Binder edits against GTP pyrophosphokinase ppGpp synthetase I

The target is GTP pyrophosphokinase ppGpp synthetase I from Actinomycetes, possibly a single domain of it.

Target sequence: MTPLRTFEAKDGWPALRERLAEHVPDVTALDEAVEFAVRWHGDQRRPAGEPYVEHLLEVVAILVEGLGVTDMDMLRVAVLHDVVEDTDCELDTVREKFGGRVAELVGWVTKGDDRAAYLANLASAPKDALTVKLADRMSNVQRLGTHPRQAKQQSYYRETVRTIVPLTRGFPWFAQWYARWQAQFSHLA

Starting minibinder sequence: MESERARRRRLRRVYRRVLQAYVEANPGAGDDFPAALLALAERRGSPELFATVDYFLAHPDDTLPY

All structures and changes in binding are computed predictions, not measurements.

In round 1, the binder bearing histidine in place of Arg5 and tryptophan in place of Thr63 is predicted to engage the target far less tightly than the starting design, which remains the reference. Arg5 forms a salt bridge with target Glu90 and a hydrogen bond to the target's Val84 backbone, while Thr63 only grazes target Lys152. The variant has no reliable pose, and neither edit can be blamed alone.

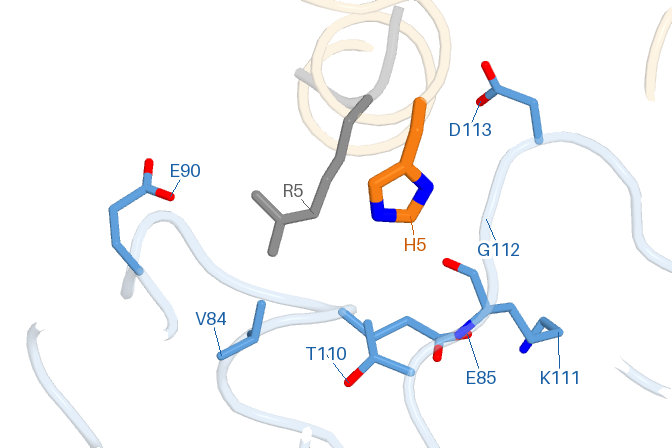
Histidine (orange) in place of binder Arg5 (gray), with target Val84, Glu85 and Glu90 (blue). These views use one predicted model apiece and draw its polar contacts as dashes; the discussion ignores those that don't recur across predictions.

In round 2, leucine in place of Arg7 and histidine in place of Gln20 give computed binding comparable to the reference, and neither is kept. Position 7 makes no stable contact with either side chain, and histidine rests against target Arg45 as glutamine does.

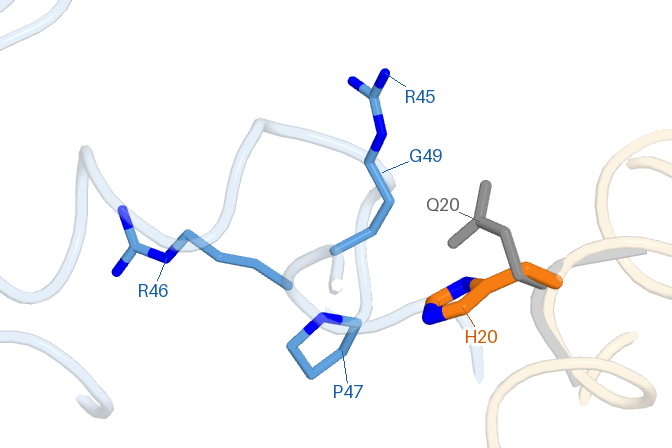
Histidine in place of binder Gln20, with target Arg45, Arg46 and Pro47.

In round 3, lysine in place of Arg8 and proline in place of Arg9 are expected to lower affinity sharply and are discarded. In the reference, Arg8 pairs with target Glu85 and Asp113, and Arg9 with target Glu90. The variant cannot be placed confidently, perhaps because these salt bridges suffer or proline disrupts the first helix.

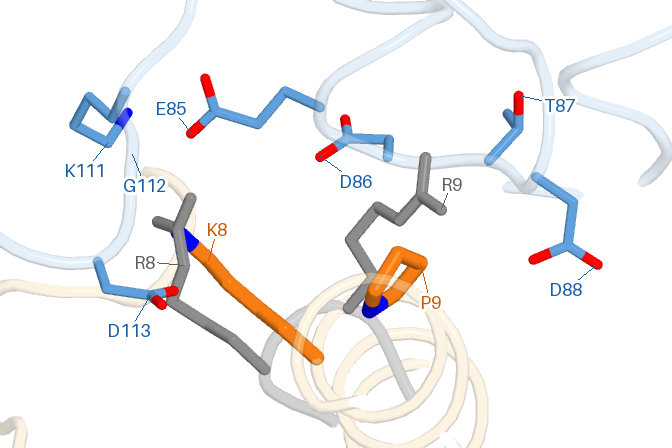
Lysine and proline in place of binder Arg8 and Arg9, with target Glu85, Thr87 and Asp113.

Round 4 flags glutamate in place of Leu64 for a large predicted affinity gain, and this variant becomes the reference. Leucine at this loop position has no lasting contact, whereas glutamate lies against target His147, Arg149 and Lys152 and forms a salt bridge with Arg149. Its negative charge probably suits this basic patch. Binder Asp61 also gains a salt bridge with target Lys152, although binder Arg12 loses one with target Asp86.

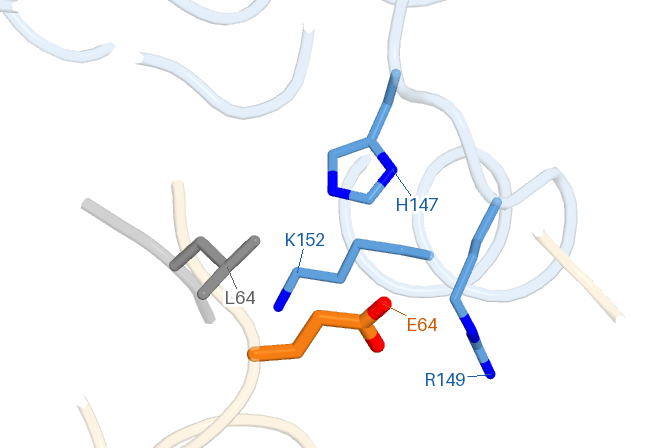
Glutamate in place of binder Leu64, with target His147, Arg149 and Lys152, the old binder overlaid on the new pose.

In round 5, the binder bearing leucine in place of Gln20 is modelled to engage the target more tightly and becomes the reference. Glutamine, in the first helix, by now only brushes the target loop around Arg45, while leucine packs against target Arg45 and Pro47. A moderately sized nonpolar group plausibly fits the proline ring and the arginine's hydrocarbon stem.

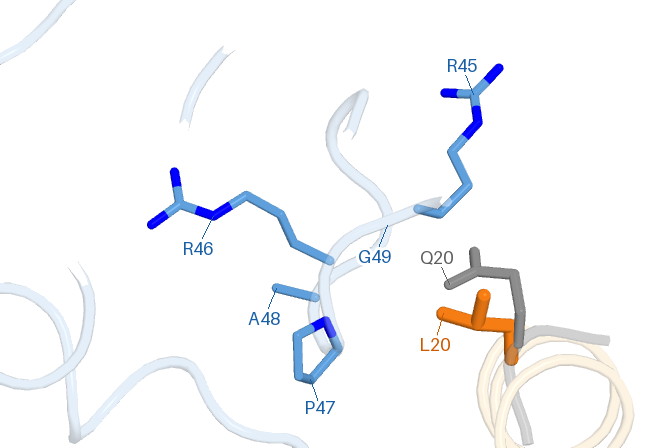
Leucine in place of binder Gln20, with target Arg45 and Pro47.

In round 6, the binder carrying leucine in place of Arg7 and arginine in place of Glu42 is computed to bind comparably to the reference, which stands. Neither helical position holds a target contact before or after.

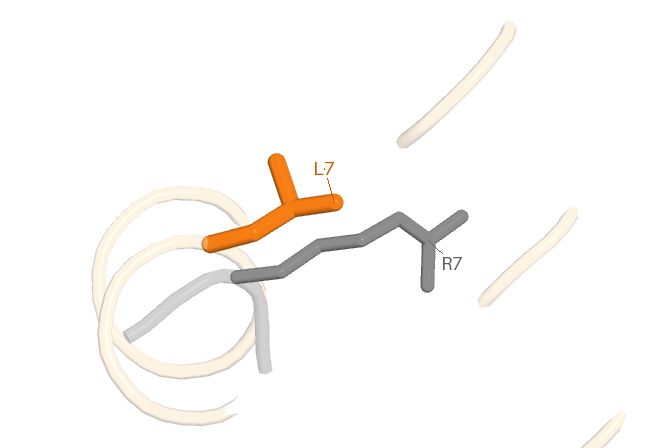
Leucine in place of binder Arg7, with no target residue close enough to draw.

In round 7, glutamate in place of Gly30 and tryptophan in place of Glu64 are expected to lower affinity greatly and are dropped. Position 30 trades a backbone hydrogen bond to target Arg149 for packing against target Pro148 and Arg149. Tryptophan lies against target Asn140 and Tyr156, giving up the Arg149 salt bridge. The lost charge pair may matter, but the edits are not separated.

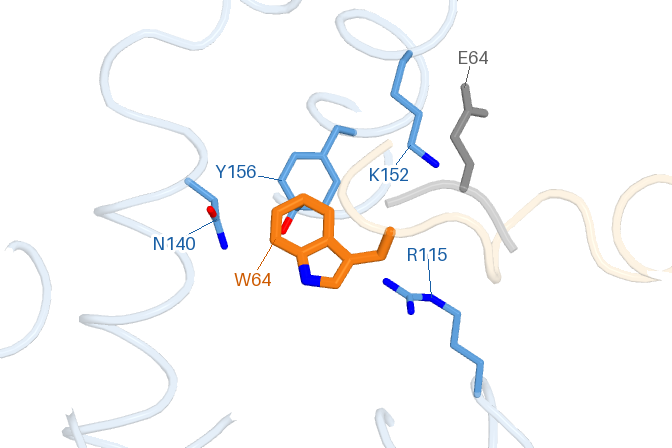
Tryptophan in place of binder Glu64, with target Asn140 and Tyr156, the old binder overlaid on the new pose.

Round 8 flags tyrosine in place of Leu20 for a predicted affinity loss, so leucine stays. Tyrosine still touches target Arg45 and Pro47, adding Arg46 and a hydrogen bond to the Arg45 backbone, but binder Glu64 loses contact with target His147. Despite its extra contacts, the larger ring may shift the binder unfavorably.

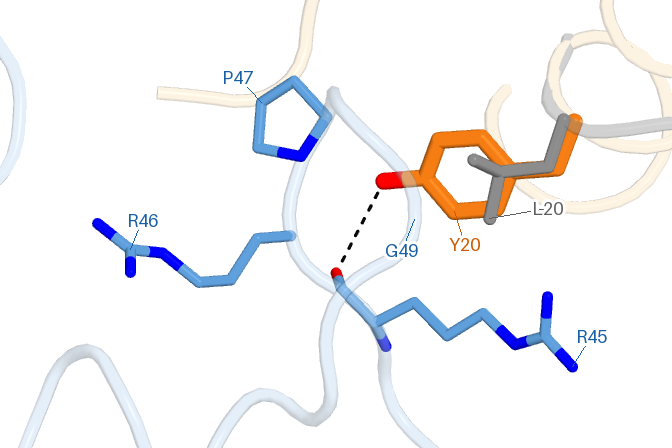
Tyrosine in place of binder Leu20, with target Arg45, Arg46 and Pro47.

In round 9, the binder bearing tyrosine in place of Val53 is predicted to engage the target about as tightly as the reference does and is not adopted. Neither side chain makes steady contact from this site in the third helix.

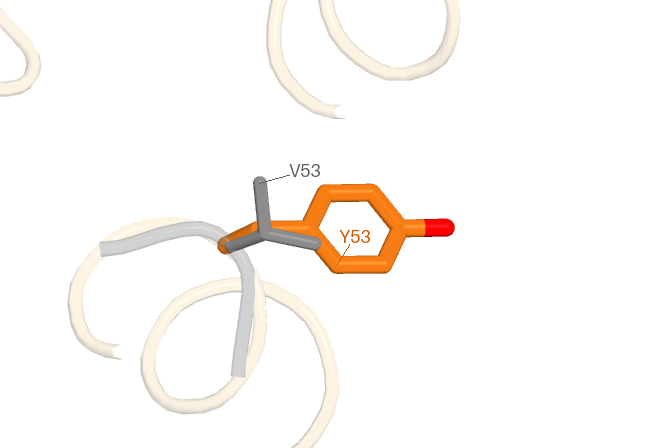
Tyrosine in place of binder Val53, with no target residue in drawing range.

In round 10, arginine in place of Leu19 and glutamate in place of Asp61 give far less favorable computed binding and are rejected. Leu19 leans on target Arg149, while Asp61 contacts target Arg115 and pairs with target Lys152. The variant has no dependable pose. Repulsion between arginines or the longer acid's poor fit could be responsible.

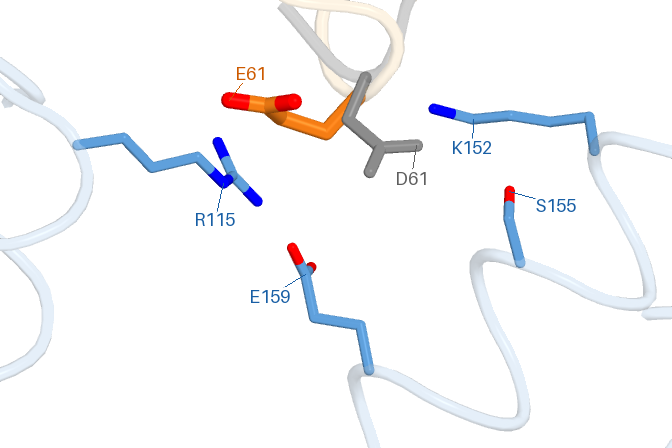
Glutamate in place of binder Asp61, with target Arg115, Lys152 and Glu159.

In round 11, tryptophan in place of Gly30 and phenylalanine in place of Tyr66 are expected to lower affinity steeply and are set aside. The Gly30 backbone hydrogen-bonds to target Arg149. Tyr66 nestles among target residues including Pro47, Leu144 and Tyr156, hydrogen-bonding to the target backbone at Asn140 and Arg143. No trustworthy pose emerges, possibly because of the added bulk at position 30 or the missing hydroxyl.

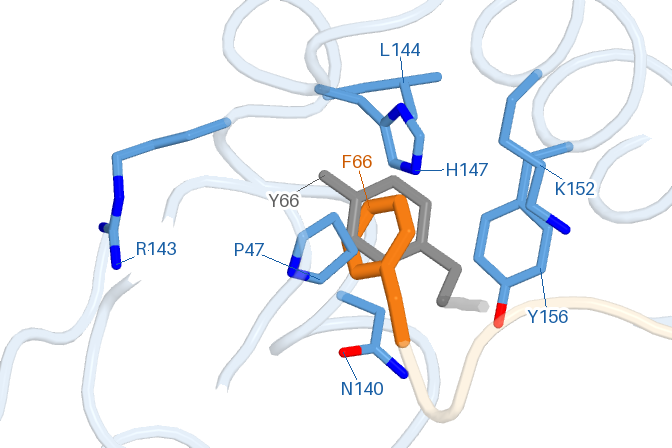
Phenylalanine in place of binder Tyr66, with target Pro47, Asn140, Leu144 and Tyr156.

Round 12 flags phenylalanine in place of Tyr22 for a predicted affinity loss, and tyrosine is retained. Neither residue steadily touches the target, so direct contacts do not explain the result. Binder Leu19, Gly30 and Tyr66 each lose a contact, suggesting an indirect effect on the binder's shape.

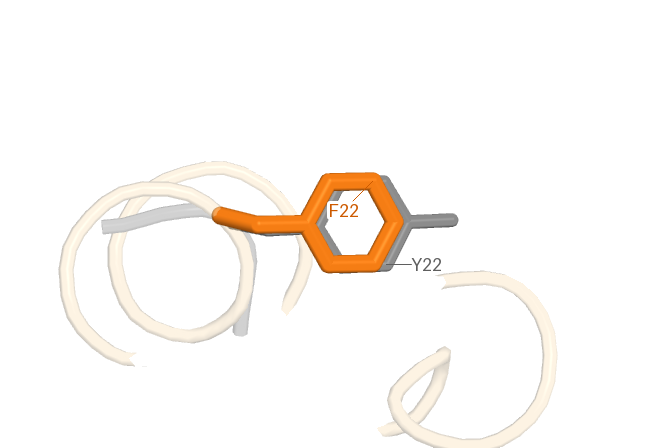
Phenylalanine in place of binder Tyr22, with no target residue near enough to show.

In round 13, the binder bearing arginine in place of Ala29 and aspartate in place of Glu64 is predicted to engage the target more tightly and becomes the reference. Loop position 29 has no stable contact either way. Aspartate keeps the salt bridge to target Arg149 and hydrogen-bonds to target His147 and, through its backbone, target Lys152. Binder Arg16 also gains contacts with target Arg45 through Pro47. The shorter acid may fit better, but its contribution is not isolated.

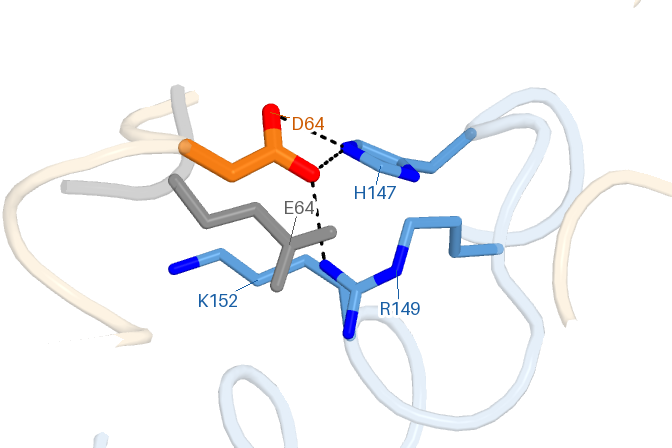
Aspartate in place of binder Glu64, with target His147, Arg149 and Lys152.

In round 14, tyrosine in place of Arg16 and glutamate in place of Leu20 give much poorer computed binding than the reference and are discarded. Tyrosine still reaches target Pro47 but lacks arginine's contact with target Arg46 and hydrogen bond to the target's Arg45 backbone. Glutamate keeps target Arg45 but loses Gly49. Together they probably loosen the hold on this loop.

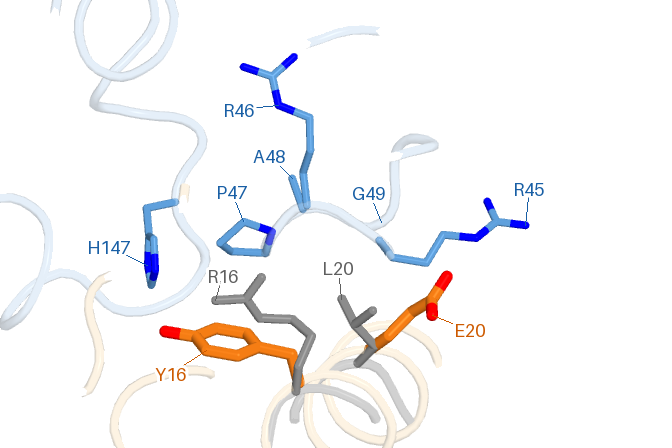
Tyrosine and glutamate in place of binder Arg16 and Leu20, with target Arg45 through Gly49.

In round 15, glutamine in place of Tyr15 and proline in place of Asp31 are expected to lower affinity severely and are not kept. Tyr15 only skims target Arg149, whereas Asp31, in the second helix, hydrogen-bonds to the target backbone at Gln150 and Ala151. Proline's side chain cannot make such bonds, which may help explain why the variant lacks a convincing pose.

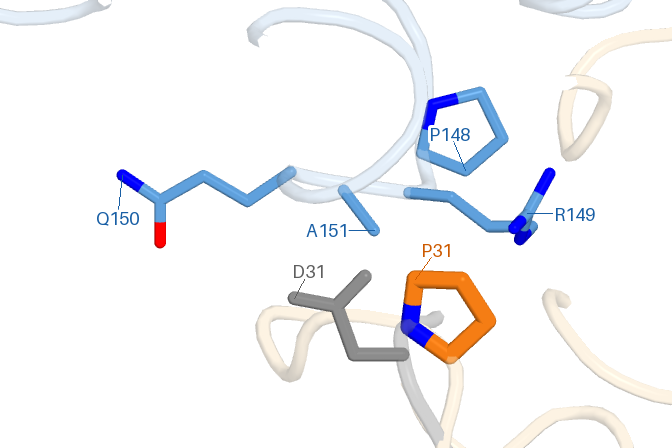
Proline in place of binder Asp31, with target Pro148 through Ala151, the variant overlaid on the earlier pose.

Round 16 flags histidine in place of Asp64 for a predicted affinity loss, so aspartate stays. Histidine gives up target His147, Arg149 and Lys152 and instead meets target Glu85 and Asp86. This fits the inference that an acid anchors the binder's loop to the basic patch.

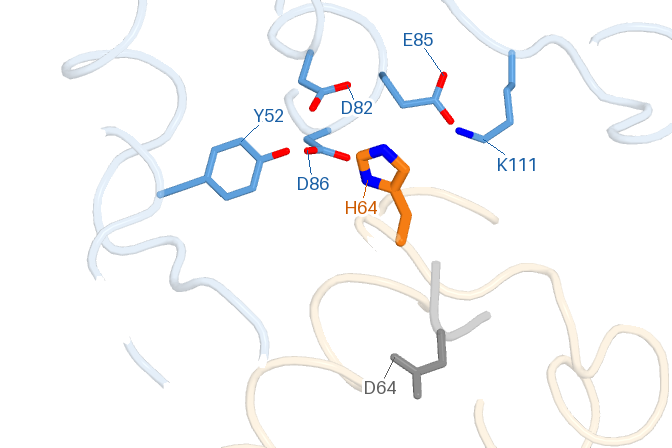
Histidine in place of binder Asp64, with target Glu85 and Asp86, the old binder overlaid on the new pose.

In round 17, the binder bearing phenylalanine in place of both Leu19 and Leu20 is modelled to engage the target less tightly than the reference, which stands. Position 19 keeps target Pro148 and Arg149, while position 20 keeps target Arg45 and trades Gly49 for Arg46 and Pro47. Binder Arg9 and Arg12 lose hydrogen bonds to the target backbone, so the rings may displace the first helix.

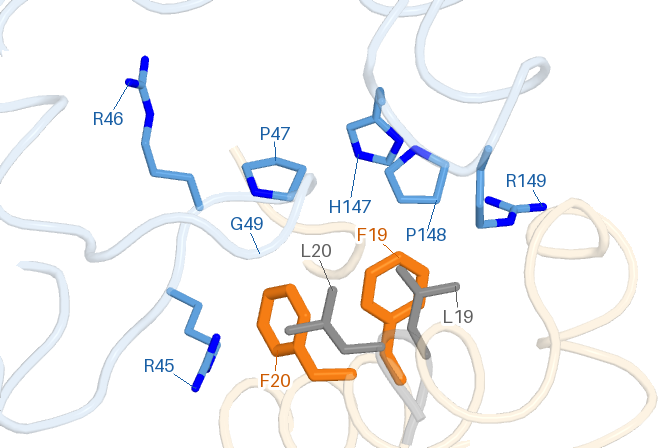
Phenylalanine in place of binder Leu19 and Leu20, with target Arg45, Pro47, Pro148 and Arg149.

The best design is that of round 13, carrying Leu20, Arg29 and Asp64. It is predicted to bind far better than the starting design, through a confidently modelled interface.

Final sequence: MESERARRRRLRRVYRRVLLAYVEANPGRGDDFPAALLALAERRGSPELFATVDYFLAHPDDTDPY

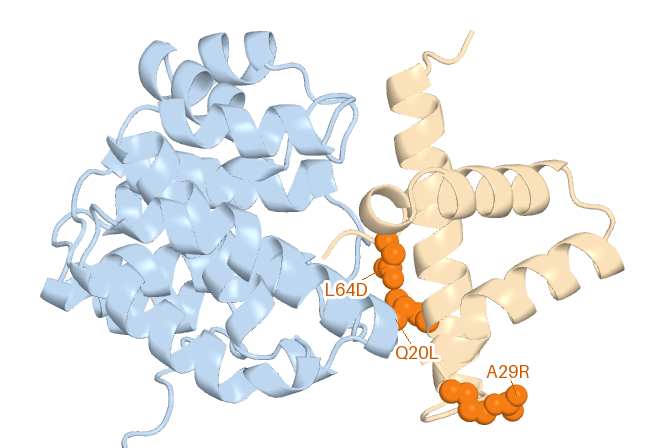
The final complex, with the target pale blue, the binder pale orange and side chains that differ from the start as orange spheres.

The predictions favor a binder that matches both charged regions of the target. Binder arginines 8, 9 and 12 face the target's acidic Glu85 to Asp88 loop and Asp113, while binder aspartates 61, 62 and 64 meet target Lys111, Arg115, Arg149 and Lys152. Single edits most clearly support an acid at position 64, leucine at 20 and, indirectly, tyrosine at 22. Contacts and paired edits also argue for keeping binder Arg16 by target Arg45, Leu19 and Asp31 by target Arg149, and Tyr66 by target Leu144 and Tyr156.

The predictions disfavor removing the acid at 64 or placing tyrosine at 20. Less certainly, they disfavor proline at 9 or 31, larger residues at 30, and charged residues or phenylalanine at 19 and 20. The edits tried at 7, 42 and 53, which make no steady target contact, bring no predicted benefit.